Client: The target is a DJ-1/PfpI family protein from Acinetobacter.

Target sequence: MPKTIGLLIQNNICADDYFSISQALSEAGHRLCHLSACPQTTSYRLHNSHIKIDAHLHEIKLHALDSLLLFNDNPHPQVHSFVQCIANAYKPIFSLSYATPILVAAQVAHGRRLTADPQYRGMLQAAHAVYLNQAVVNDHNLYISQQSPTALAEFLHTMLKVLHSA

Starting binder: SVKTELDEELPSKEAAKELIDFIKKEADKVSKEYEREDEDGKVSYILLFKKDGIRYLLQAKGKDGEISALLQSFDIDN

Predicted starting complex, target first:
Amino acid sequence: MPKTIGLLIQNNICADDYFSISQALSEAGHRLCHLSACPQTTSYRLHNSHIKIDAHLHEIKLHALDSLLLFNDNPHPQVHSFVQCIANAYKPIFSLSYATPILVAAQVAHGRRLTADPQYRGMLQAAHAVYLNQAVVNDHNLYISQQSPTALAEFLHTMLKVLHSA
Amino acid sequence: SVKTELDEELPSKEAAKELIDFIKKEADKVSKEYEREDEDGKVSYILLFKKDGIRYLLQAKGKDGEISALLQSFDIDN
């Protein structure tokens, strides 16, 4: 069954990740919703392309999204509040290797089995998450996290399986 | 599951492009082709494609002399 995945777009996302994941999700029949925390931004440049923003965090309704994909860390309190709302609605959150600190800032990492870039292991442990040294960790189909950019195929495979079974 | 189909070092940017061109000729569908080069001459080539009902991801990254090519297949069956 098709799912709607919110993609949080910002200036510092990895183009390799975006183009691979967005294409694979679309080919699987899923709908992408490009989100921005910046209410006046209508598009982002990424390499030789522009990503048009579909909705802003202040206006999007949670029921419009089935899940959320996080590409990188983000310091905006509005992002942290939004992620907390998604988590409290028991919708899957997919976190690439540098995005996992958002889960700590959103206060939703406690008791969760997670991975991330190794530089964040201490932060996650201090937030009472269980850090696992694995390429991808799937915690109950609610938190899917990636350890390294080299685990892109593993992360994408896990995303598609979680979305299929949801 | 994800399977490694190819994991090798390529001698040049040209060799990586030759591999990509070969795959594009043999693929049933090229879903996405993407390339970038940073200021240091480090390249990243991404090819997402399908053949015989199987999905593949090629990642070829590095500089001339040290381009790591990783080809993986994955099955999205129910």

Consultant: Every structure and outcome here is a computed prediction, not a measurement.

Client: The first trial makes V2->S and L57->M in the binder. What happens?

Consultant: The pair is predicted to diminish binding sharply. In the starting binder, V2 rests against the target's A153, E154 and H157, and L57 against its L152 and A153. The mutant cannot be placed reliably on the target. Disturbed nonpolar packing along this helix may be responsible, but neither mutation can be singled out.

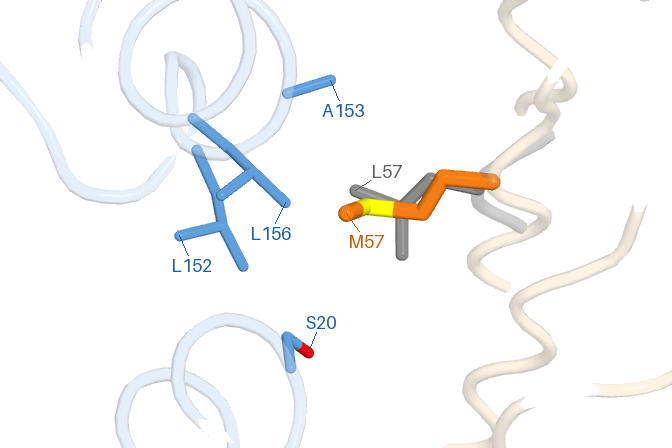
L57->M, with the old side chain gray, the new one orange, and target residues S20, L152, A153 and L156 blue. In every panel, a dashed line is a polar contact in that particular model; the text follows the consensus of the predictions, so the two can differ.

Client: What about R36->M?

Consultant: It comes out behind in the prediction. R36, on the binder's second strand, forms a salt bridge with target D16. Methionine lies against target H47 instead, which apparently does not make up for the lost charge pair.

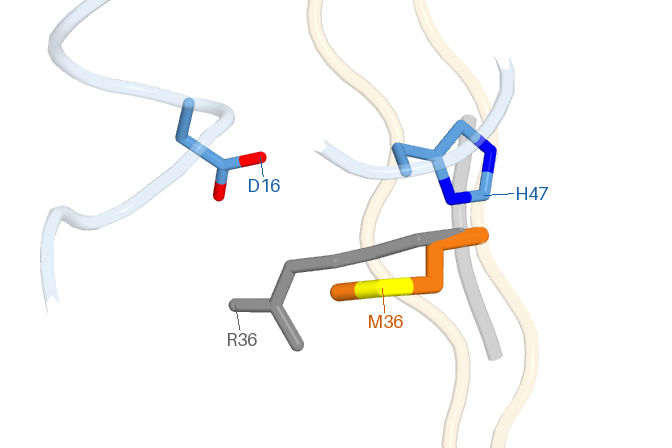
R36->M beside target D16 and H47.

Client: And F74->W?

Consultant: The calculation strongly disfavors it. F74, on the binder's fifth strand, covers target A153, L156 and H157. With the larger tryptophan in this sequence, no dependable binding arrangement emerges, so there are no new contacts to explain the result.

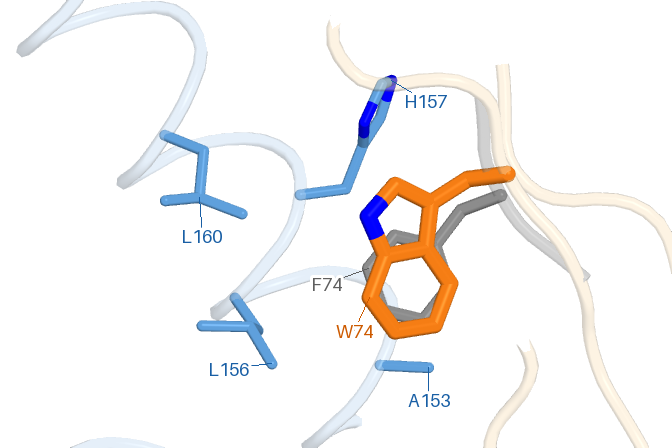
F74->W with target A153, L156, H157 and L160.

Client: How do L48->Y and L57->I fare together?

Consultant: They are predicted to impair binding. On the third strand, position 48 shifts from target Q23 and A24 to A24 and E27. On the fourth, isoleucine keeps target A153 but loses L152. Binder S31 also loses its hydrogen bond to target E27. Leucine's shape may fit better at either site, or both.

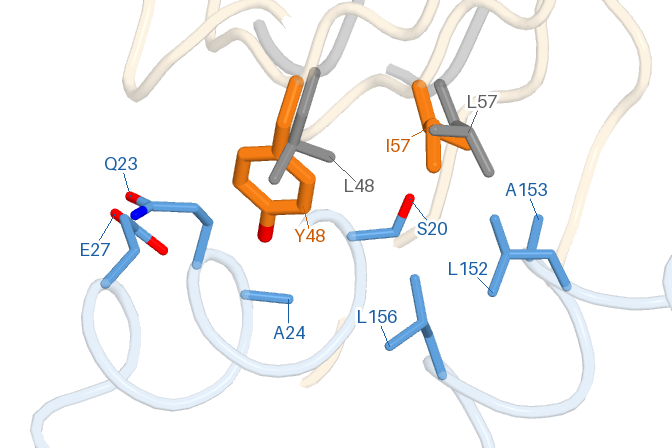
L48->Y and L57->I among target S20, Q23, A24, E27, L152, A153 and L156.

Client: What do S1->L and L48->T do?

Consultant: They come out far behind in the prediction. Originally, the backbone of binder S1 hydrogen-bonds to target H157, and L48 sits against target Q23 and A24. The mutant's placement is uncertain. Threonine may be too short and polar here, though its effect is not isolated.

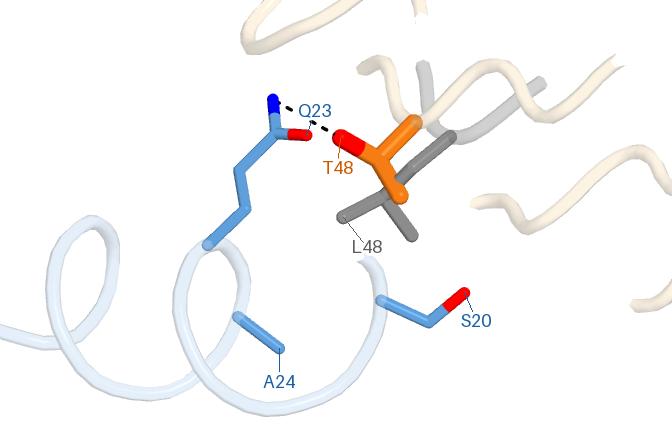
L48->T near target S20, Q23 and A24.

Client: And Q59->R?

Consultant: It is predicted to impair binding severely. Q59, on the binder's fourth strand, leans on target L152. The arginine variant yields no trustworthy complex, leaving the cause unclear.

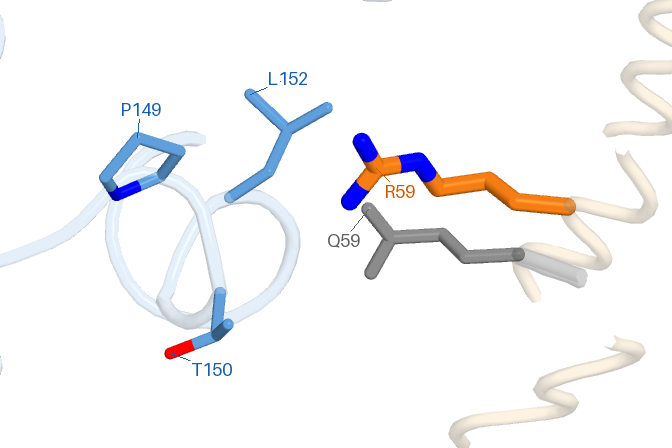
Q59->R with target P149, T150 and L152.

Client: What about R36->H with Q72->D?

Consultant: This trial is heavily disfavored by the calculation. Binder R36 pairs with target D16, while Q72 touches target A153 and hydrogen-bonds to E154. The mutant has no reliable placement, but mostly neutral histidine could weaken the salt bridge, and aspartate could repel E154. The starting binder remains the parent sequence.

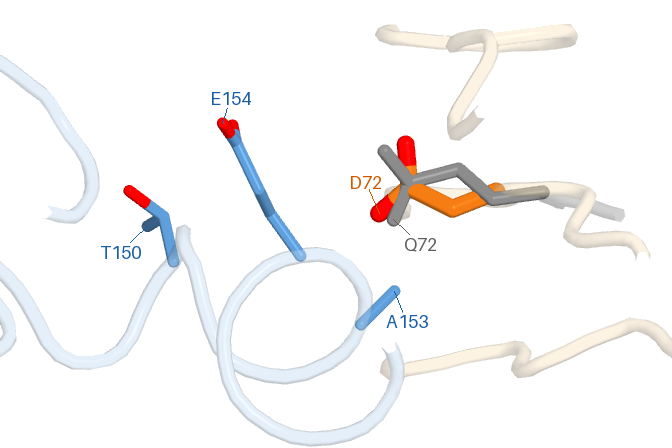
Q72->D beside target T150, A153 and E154.

Client: How about K32->G with R55->Y?

Consultant: The pair is predicted to improve binding, and both enter the parent sequence. K32 lies against target F19 and Q23, whereas glycine only grazes Q23. R55 forms a salt bridge with target E27, whereas tyrosine just brushes E27 and A28.

Elsewhere, binder E33 gains a backbone hydrogen bond to target Q23, and binder S31 trades its hydrogen bond with E27 for packing. Binder E35 and Q59 lose their respective holds on target H47 and L152. These contacts do not readily explain the gain.

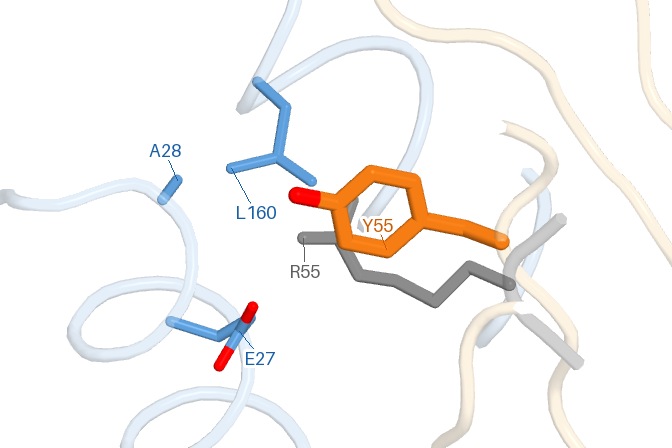
R55->Y with target E27, A28 and L160.

Client: What does F74->W do in this parent sequence?

Consultant: Here it is predicted to boost binding, and it is kept. Phenylalanine now reaches only target L156 and H157, and the broader tryptophan ring adds A153. The same mutation does badly in the starting binder, so its value depends on context. Perhaps the changes at 32 and 55 let the binder sit differently.

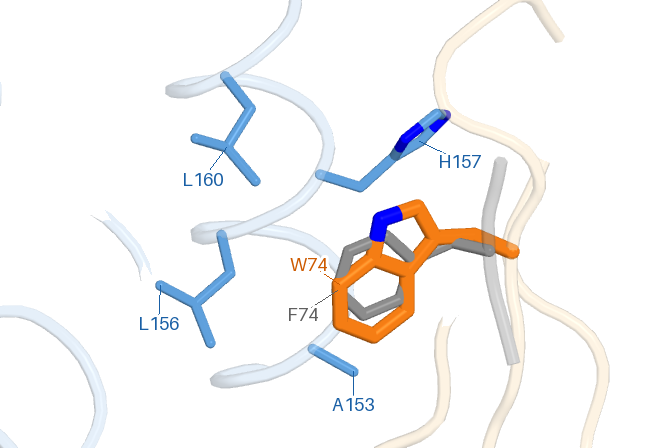
F74->W with target A153, L156, H157 and L160.

Client: And S31->V with I76->Q?

Consultant: They come out ahead in the prediction and are carried forward. Valine packs against target E27, as serine does. In the binder's terminal loop, glutamine retains isoleucine's contact with target L160 and adds a hydrogen bond to the H157 backbone. That bond may help, even as binder L48 loses touch with target S20, but the credit belongs to the pair.

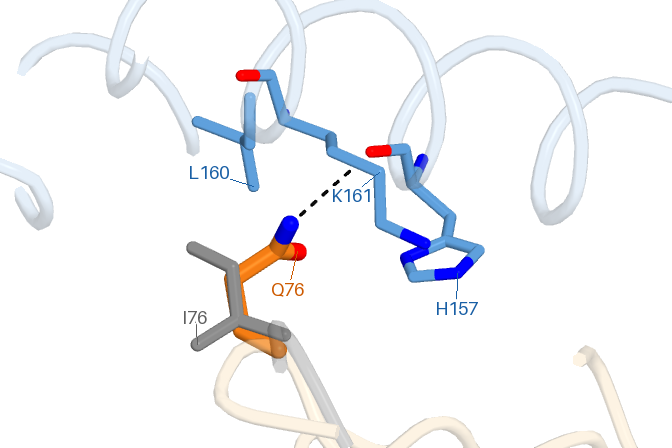
I76->Q near target H157, L160 and K161.

Client: What comes of K50->R and W74->Y?

Consultant: Together they are predicted to diminish binding greatly. Arginine preserves lysine's salt bridge to target E27. Tyrosine keeps target L156 and H157 but exchanges A153 for L160. Binder S1 and Y55 even gain hydrogen bonds to target H157 and E27, respectively. Losing A153 may matter, though the contacts hardly account for so large a drop.

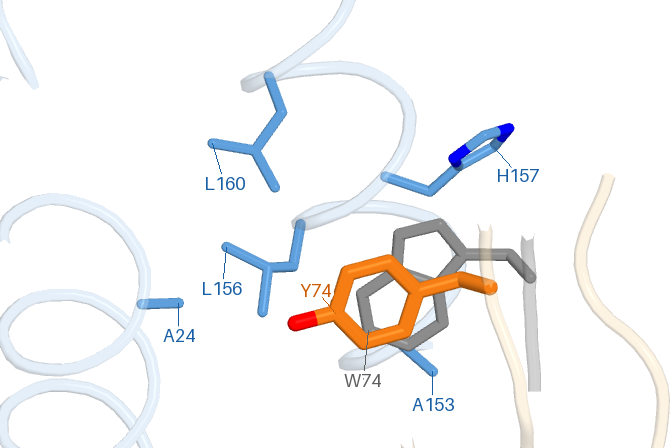
W74->Y among target A24, A153, L156, H157 and L160.

Client: What about K29->R and S44->R?

Consultant: The calculation disfavors them. Position 29 keeps its packing and salt bridge with target E27, and position 44 turns a hydrogen bond with target D16 into a salt bridge. However, binder K50 and K61 lose their bridges to those same acids. The arginines may simply displace existing partners.

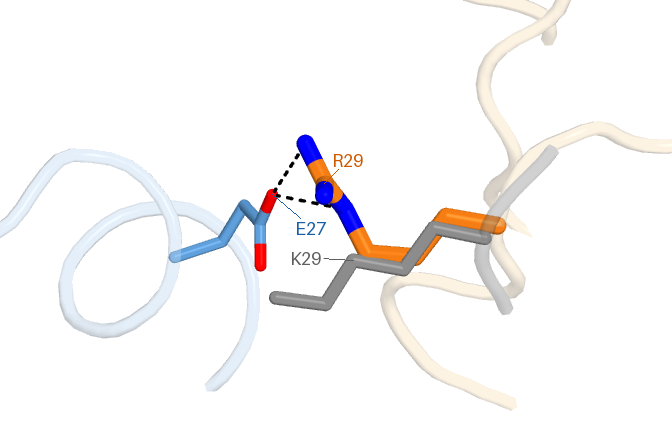
K29->R beside target E27.

Client: How does Q59->R fare in the current parent sequence?

Consultant: This time it is favored by the calculation, and it stays. Glutamine only skims target L152, while arginine packs against it and hydrogen-bonds to the backbone of P149 in a target loop. Given its poor showing in the starting binder, arginine's longer reach seems useful only with some of the intervening mutations in place.

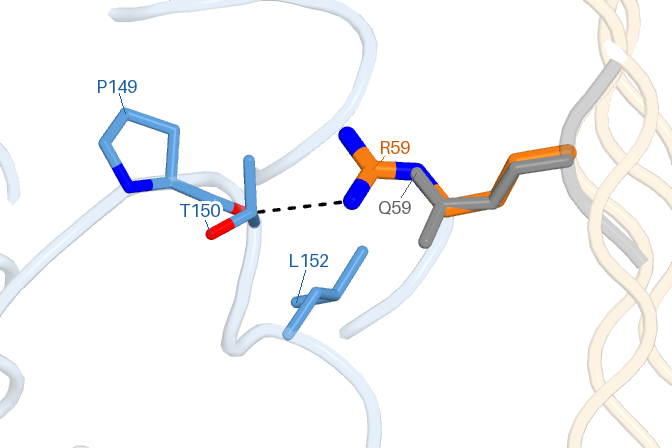
Q59->R with target P149, T150 and L152.

Client: And R36->Y with Q76->I?

Consultant: That combination comes out behind in the prediction. Tyrosine maintains arginine's contact with target H47 but gives up the D16 salt bridge, and binder Y34 also slips off D16. Isoleucine makes no lasting contact, whereas glutamine hydrogen-bonds to target H157 and lies against it and L160. Losses at either site could be responsible.

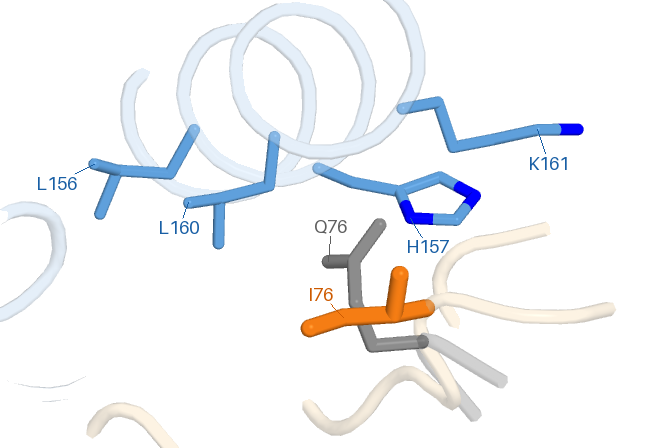
Q76->I near target L156, H157, L160 and K161.

Client: What does K61->E do?

Consultant: It is predicted to impair binding. K61, on the binder's fourth strand, forms a salt bridge with target D16. Glutamate puts a negative charge beside that acid, so repulsion probably replaces attraction. Binder Q76 also loses its bond to the target's H157 backbone.

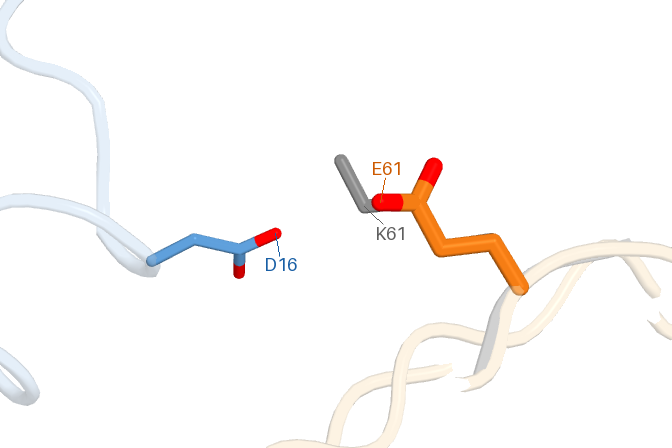
K61->E beside target D16.

Client: How about E33->L and Y34->F?

Consultant: The pair is predicted to diminish binding. E33 has only a glancing contact with target Q23, and leucine has no consistent partner. Phenylalanine covers target A15, D16, F19 and H47, just as tyrosine does. These local contacts explain little, but distant binder Q76 loses its hydrogen bonds to target H157 and its packing on L160, suggesting a wider shift.

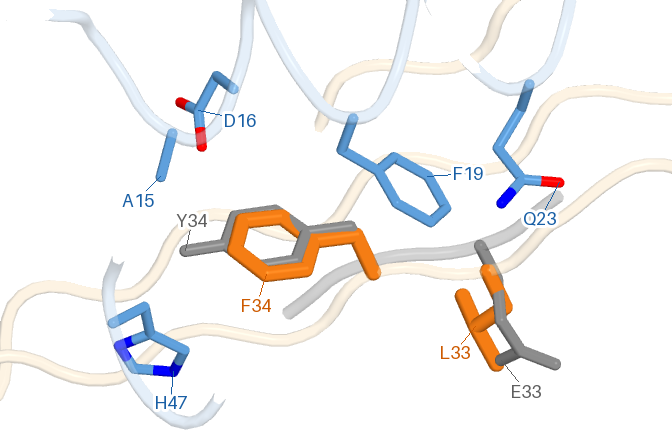
Y34->F and E33->L with target A15, D16, F19, Q23 and H47.

Client: Which design is best overall?

Consultant: The parent sequence carrying S31->V, K32->G, R55->Y, Q59->R, F74->W and I76->Q. It comes out far ahead of the start in the prediction, with a confidently modelled interface.

Final binder: SVKTELDEELPSKEAAKELIDFIKKEADKVVGEYEREDEDGKVSYILLFKKDGIYYLLRAKGKDGEISALLQSWDQDN

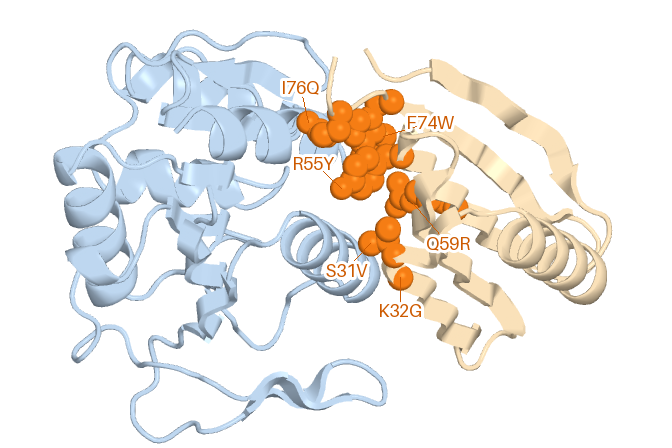
The final complex, with the target pale blue, the binder pale orange, and side chains that differ from the start as orange spheres.

Client: So what does this target want from a binder?

Consultant: The predictions favor positive and polar partners for two target acids: binder R36, K61 and S44 at D16, and binder K29 and K50 at E27. More positive charge is not automatically better, since the pair removing R55 comes out ahead and the pair adding R44 falls behind.

They also favor nonpolar cover for the target's helices: binder Y34 over A15 and F19, leucines at binder 48 and 57 over A24 and L152, and binder V2 and W74 around A153. Hydrogen-bond donors at binder 59 and 76, arginine and glutamine, reach the target backbone at P149 and H157. Several of these preferences rest on paired mutations, and W74 and R59 are favored only after other changes.

The calculations argue against removing the positive charge at binder 36 or placing an acid near target D16. More tentatively, they discourage replacing the two leucines or giving up the hydrogen bonds of binder Q76.